Student: How can a binder grip a helical surface that scatters charged and polar side chains among oily ones? The target is a DUF465 domain-containing protein from Desulfomicrobiaceae.

Target sequence: MSTPNANASASNPDTTIVHLEREIAAFEHEQAQLLSRIRELRDAEAADSTLSHAAEIFALQQEKLRLDTEILFRRNKIRLLQSQWA

Starting minibinder: SEEEREKIEELIDNIEKIIRRIIDAVRKFGRLLVEYAKVARELIKDKDDDIIRKLKRIKSDIYDAYDEIQEYIVKLLELIGDLIIEIIANN

Here is the predicted structure of the unmutated complex.
């Protein structure tokens, strides 16, 4: 089996960019759900002094950070592909 | 490539600044945790609505301080990414 000619090595970044953009959108959707849940839990704590949701709120904040980084890494991959350094 | 070096040096400077902000934000978070523990001990001695309200305020401040640390971490990662891309794109 012969290897392809290397002259066209950067010829297909557009399908990768589309895939990365779809992943970003999915993470942004998850993030919106997380932020809504955090607000809900903080409001519940404010309304009832006998409740504590601290463990869940911190876990959701940690997951928000993870989603922020996944989005950032994919945006940076797109920037590199657009400069033809993929 | 004098322009390239100047951009890289500015990114490095900004990374150092944001690291200092992260350290300060972590210290603020720690102070709030200690304050919460002290006030919670007061509640054990004397159940008082004013103490309960103070605990709610400190707890809200703790969540905000944690968020602030995370926002600075994201900014740091953005700056690191910008630095890497600048180096790679100029090669």
């Amino acid at each position: 089996m012969s290897t392809p000619n290397a002259n066209a090595s950067a010829s297909n970044p557009d399908t990768t960019i589309v895939h990365l953009e779809r992943e970003i959108a999915a993470f942004e959707h998850e993030q919106a759900q997380l932020l809504s849940r955090i607000r809900e839990l903080r409001d519940a704590e404010a309304a009832d002094s006998t409740l504590s949701h601290a463990a869940e709120i911190f876990a959701l904040q940690q997951e928000k950070l993870r989603l922020d980084t996944e989005i950032l890494f994919r945006r940076n991959k797109i920037r590199l592909l657009q400069s033809q350094w993929a | 490539s004098e322009e390239e070096r100047e951009k890289i040096e500015e990114l490095i400077d900004n990374i150092e600044k944001i690291i200092r902000r992260i350290i300060d934000a972590v210290r603020k978070f720690g102070r709030l945790l200690v304050e919460y523990a002290k006030v919670a001990r007061e509640l054990i001695k004397d159940k008082d609505d004013d103490i309960i309200r103070k605990l709610k305020r400190i707890k809200s401040d703790i969540y905000d301080a944690y968020d602030e640390i995370q926002e600075y971490i994201v900014k740091l990662l953005e700056l690191i990414g910008d630095l890497i891309i600048e180096i790679i794109a100029n090669n």

Tutor: It has to satisfy both kinds of chemistry, here with its second helix. All the structures and binding outcomes we discuss are computed, not measured.

Student: Does mutating the binder's Y to F at position 63, with G to A at 81, compromise predicted binding?

Tutor: Yes, it does. The ring still nestles against target R42, A54, I57 and F58, but without its hydroxyl it loses the hydrogen bond to E45. That may be the cost, though position 81, grazing target N76, changes too.

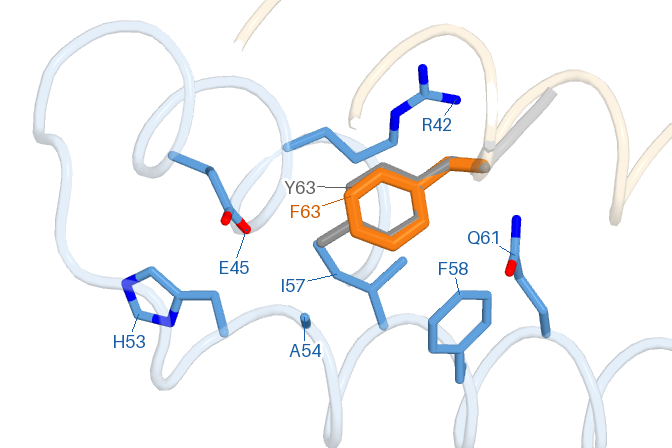
Y to F at position 63 amid target R42, E45 and F58, with the old side chain gray, the new orange and target residues blue. Only one of the repeated predictions is pictured each time, with dashes for its possible hydrogen bonds; the text counts only contacts that most of the models share.

Student: Does S to L at position 60 strengthen or weaken the modelled complex?

Tutor: It weakens it greatly. Serine hydrogen-bonds to target R42, and with leucine no reliable binding arrangement emerges. A bulky, oily group probably suits this polar spot poorly.

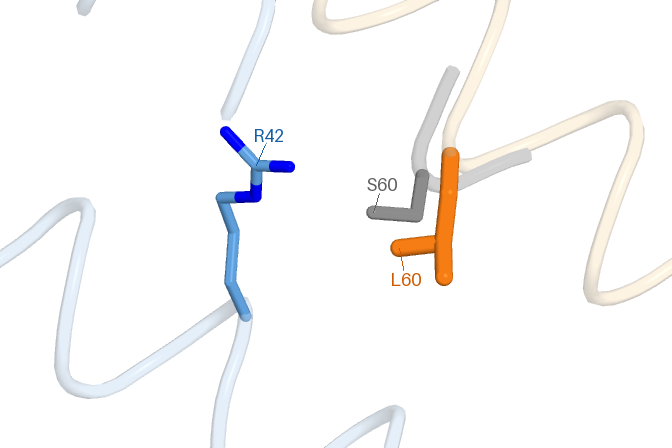
S to L at position 60, beside target R42.

Student: Is I to T at position 73, with I to V at 88, expected to increase affinity?

Tutor: No, a decrease is expected. Threonine gives up a light touch on target L65, while the shorter valine still meets L80. Either loss of hydrocarbon could matter.

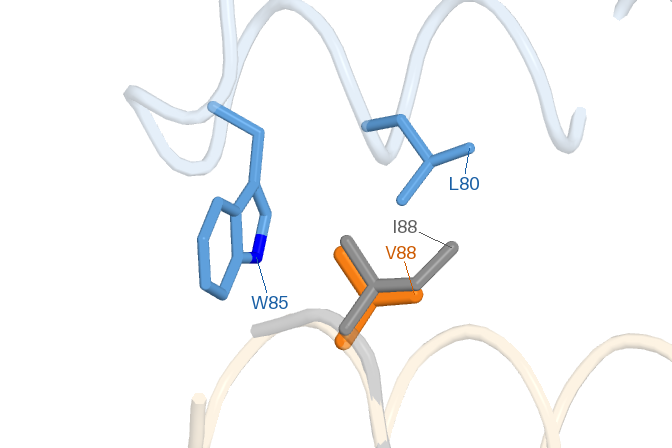
I to V at position 88, near target L80 and W85.

Student: Does K to I at position 56, with D to E at 82, improve predicted recognition?

Tutor: No, recognition worsens. Isoleucine cannot reproduce lysine's hydrogen bond to the target's A46 backbone and only brushes S49. Glutamate keeps aspartate's charge but loses its salt bridge to target R79.

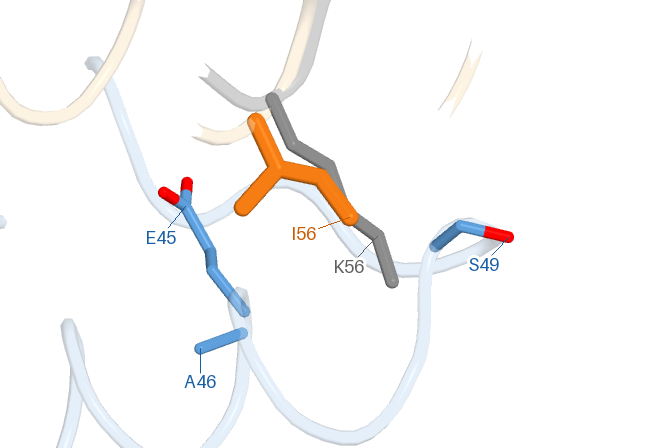
K to I at position 56, near target E45, A46 and S49.

Student: How does V to K at position 34, with Y to N at 66, change predicted affinity?

Tutor: It probably raises it, making this the running best. Asparagine keeps tyrosine's packing against target F58 and Q61 but hydrogen-bonds to Q61 instead of Q62, and binder D67 now bonds to Q61 too. That polar network may help, though I cannot exclude position 34, which makes no lasting target contact.

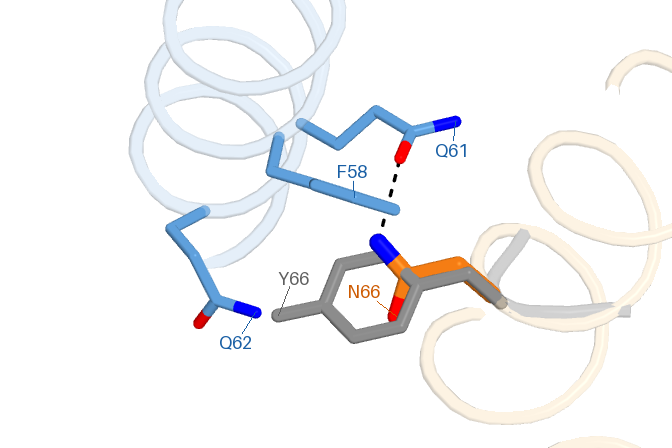
Y to N at position 66, by target F58, Q61 and Q62.

Student: Does D to E at position 24 compromise predicted binding relative to the running best?

Tutor: No, it roughly matches it. Neither acid engages the target, and the running best stands.

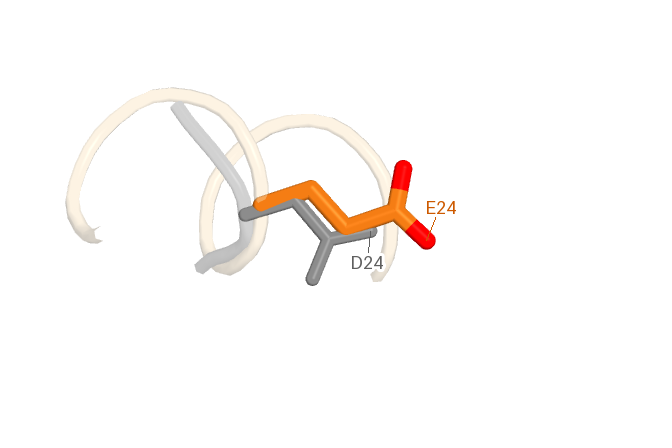
D to E at position 24, with no target residue close enough to draw.

Student: Does F to Q at position 29 strengthen or weaken the modelled complex?

Tutor: It weakens it. Phenylalanine reaches from the first helix to graze target F58, and glutamine does not. The ring might also support the binder's fold.

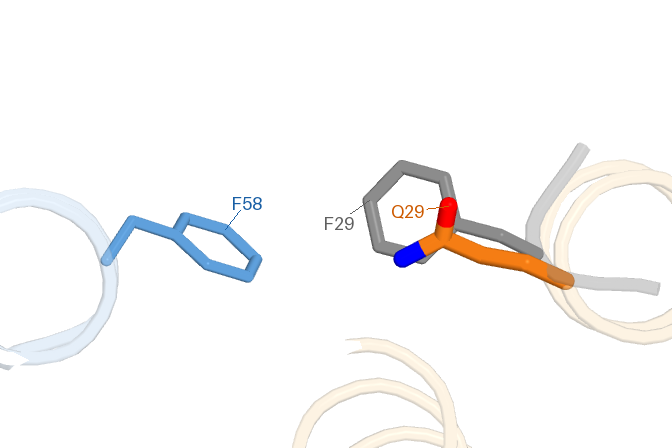
F to Q at position 29, near target F58.

Student: Is L to G at position 77 expected to increase affinity?

Tutor: No, it is expected to fall. Leucine lightly touches target T69 and L72, glycine L72 and N76. The contacts explain little, but glycine tends to destabilize helices.

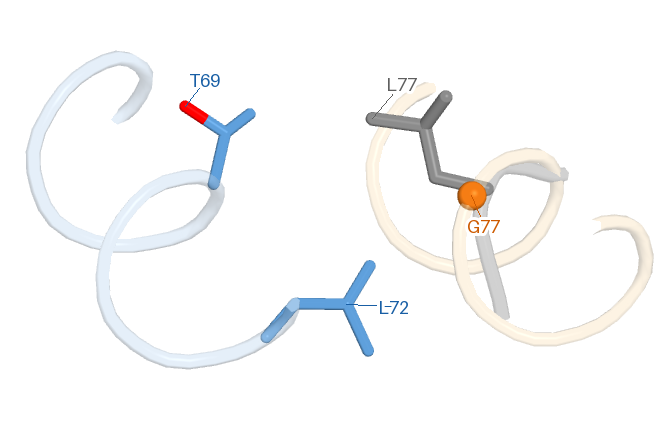
L to G at position 77, near target T69 and L72.

Student: Does F to L at position 29, with V to I at 74, improve predicted recognition?

Tutor: No, it worsens. Isoleucine extends valine's packing on target D68 to L65 and T69, but leucine loses touch with F58. Both replacements at 29 drop that contact, which suggests the ring matters.

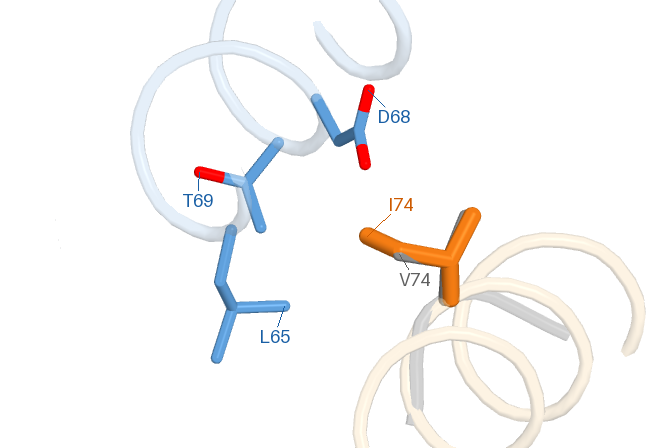
V to I at position 74, against target L65, D68 and T69.

Student: How does E to K at position 16 change predicted affinity?

Tutor: It probably raises it a great deal, and this mutant becomes the running best. Neither residue holds a target contact, so the cause is unclear. Reversing the charge might alter long-range electrostatics or the binder's stability.

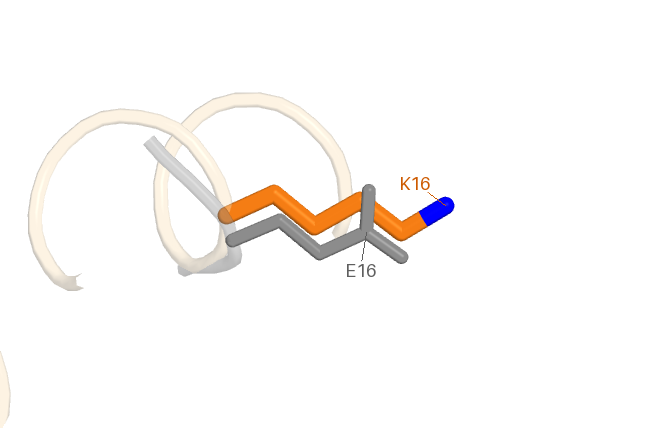
E to K at position 16, with no target residue within drawing range.

Student: Does K to E at position 59 compromise predicted binding?

Tutor: No, it about matches the running best, which stays. A salt bridge to target E45 gives way to like charges side by side, and a hydrogen bond to S52 goes. Binder K56 may compensate by shifting its bonding from the target backbone at A46 to E45 and L51.

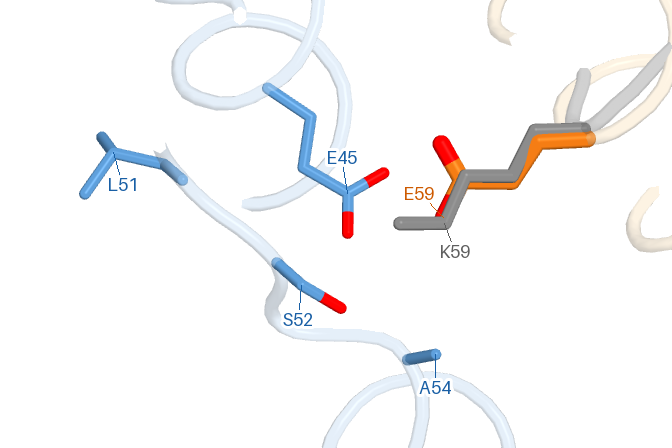
K to E at position 59, near target E45, L51 and S52.

Student: Does V to R at position 74, with G to S at 81, strengthen or weaken the modelled complex?

Tutor: It weakens it severely, leaving no trustworthy structure to inspect. Arginine might seem to suit target D68, but could be too large for valine's place. Serine, near target N76, may share the blame.

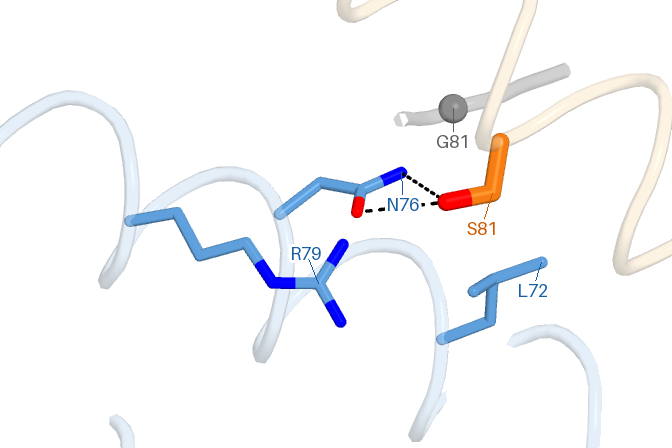
G to S at position 81, near target L72, N76 and R79.

Student: Is Y to L at position 63, with L to F at 77, expected to increase affinity?

Tutor: No, a large decrease is expected, even though phenylalanine packs against target T69 and F73. Leucine at 63 loses target A54 and the hydrogen bond to E45. Both mutants lacking that tyrosine suffer, although neither isolates it.

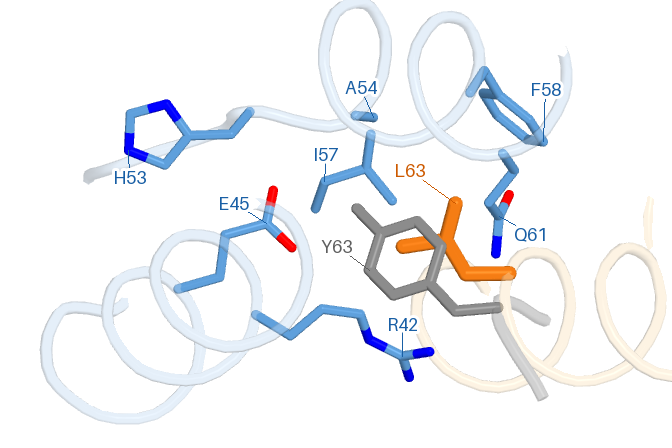
Y to L at position 63, amid target R42, E45, A54 and F58.

Student: Does S to Q at position 60, with G to S at 81, improve predicted recognition?

Tutor: No, it declines. Glutamine keeps the hydrogen bonding to target R42 and adds packing, while serine bonds to target N76. However, binder I88 leaves target L80, so larger residues may nudge the helix out of place.

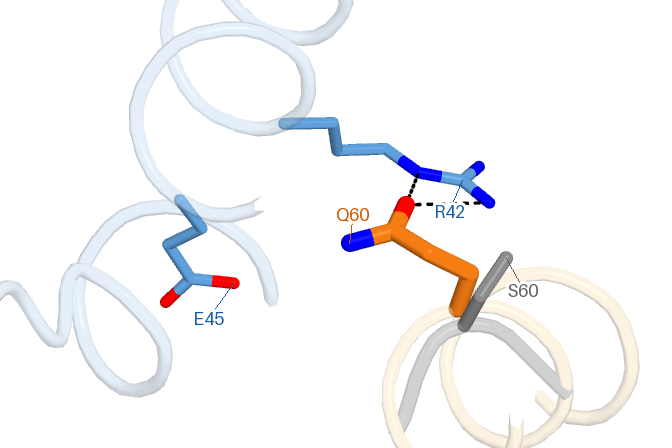
S to Q at position 60, beside target R42 and E45.

Student: How does E to M at position 78 change predicted affinity?

Tutor: It probably leaves it unchanged, so glutamate stays. Both side chains lie against target L72, suggesting that their carbon atoms matter more than charge.

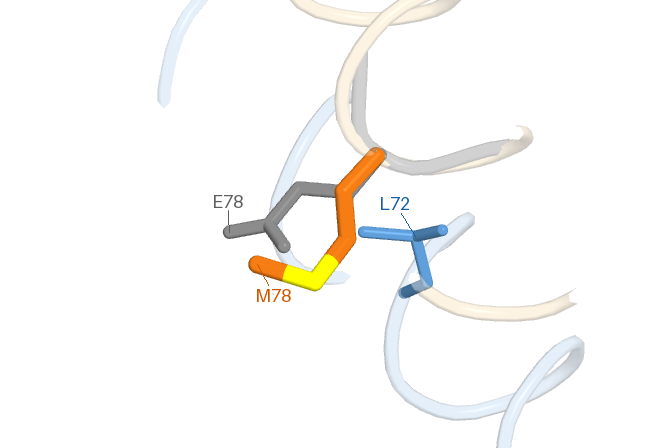
E to M at position 78, against target L72.

Student: Does K to E at position 56, with N to T at 66, compromise predicted binding?

Tutor: Yes, badly. Glutamate cannot donate a hydrogen bond to the target's A46 backbone, and it brings negative charge near E45. Threonine still meets target Q61 but loses the hydrogen bond there and the packing on F58.

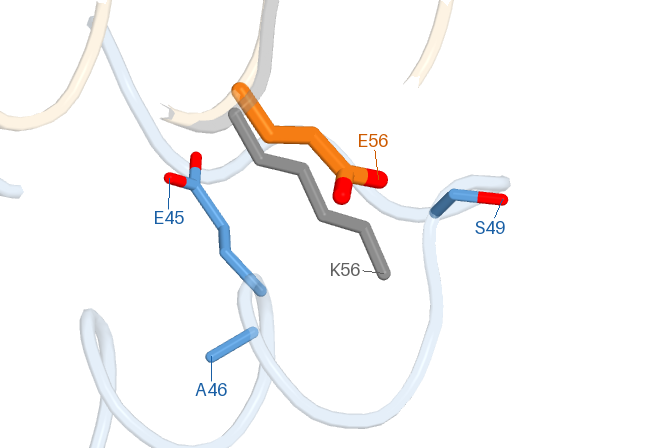
K to E at position 56, near target E45, A46 and S49.

Student: Does D to S at position 67, with D to H at 82, strengthen or weaken the modelled complex?

Tutor: It weakens it. Serine drops the hydrogen bond to target Q61, and histidine rests against R79 without a salt bridge. Either missing carboxylate could be responsible.

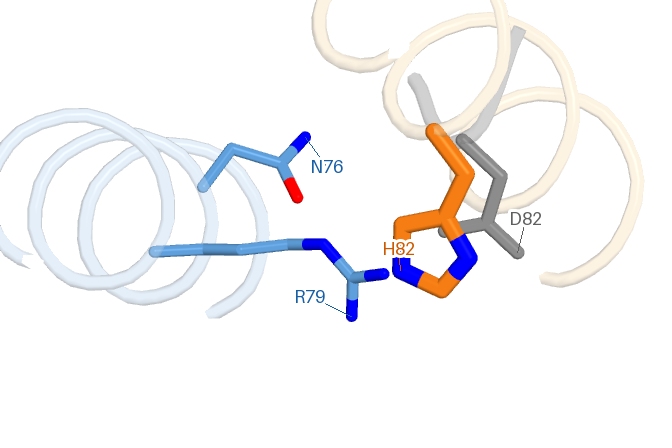
D to H at position 82, near target N76 and R79.

Student: Is K to M at position 56, with K to R at 59, expected to increase affinity?

Tutor: Yes, an increase is expected. Methionine gives up lysine's hydrogen bond but packs on target A46 and S49, perhaps fitting better than isoleucine or glutamate. Arginine keeps the salt bridge to target E45 and hydrogen-bonds to the L51 backbone in place of S52. Either mutation or both could bring the gain, and both are kept.

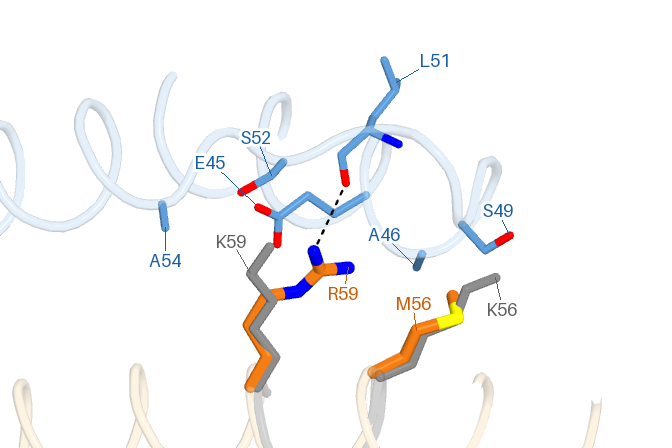
K to M at position 56 and K to R at 59, near target E45, A46, S49 and L51.

Student: Which design is best overall?

Tutor: That last mutant, predicted to bind far better than the start. It carries K16, K34, M56, R59 and N66.

Final sequence: SEEEREKIEELIDNIKKIIRRIIDAVRKFGRLLKEYAKVARELIKDKDDDIIRKLMRIRSDIYDANDEIQEYIVKLLELIGDLIIEIIANN

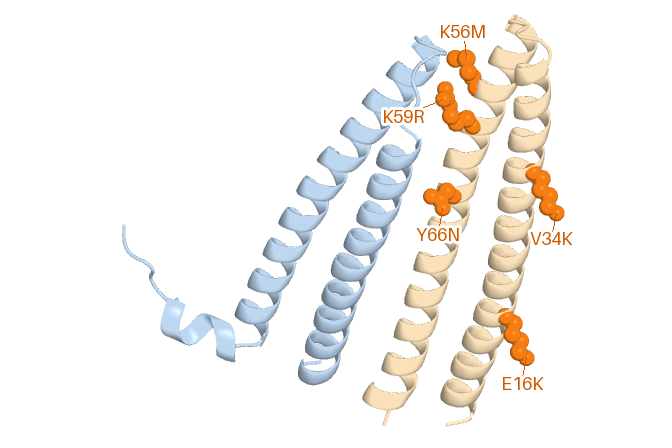
The final complex, with the target pale blue, the binder pale orange and side chains that differ from the start as orange spheres.

Student: So what does this target want from a binder?

Tutor: The predictions favor tyrosine at binder position 63, with its ring against target R42, A54, I57 and F58 and its hydroxyl bonded to E45. Around it, they favor small, polar S60 and acidic D64 for target R42, and N66 and D67 for target Q61. At one end, flexible M56 and R59 meet target E45, A46 and the adjoining loop, though positive charge at 59 appears dispensable. At the other, V74, L77 and I85 supply hydrocarbon and D82 pairs with target R79. On the first helix, they favor F29 and, for reasons unclear, K16.

They disfavor leucine at 60 and glycine at 77. Less certainly, since these come in pairs, they argue against enlarging 74 or 81, placing an acid at 56, or replacing Y63 or D82.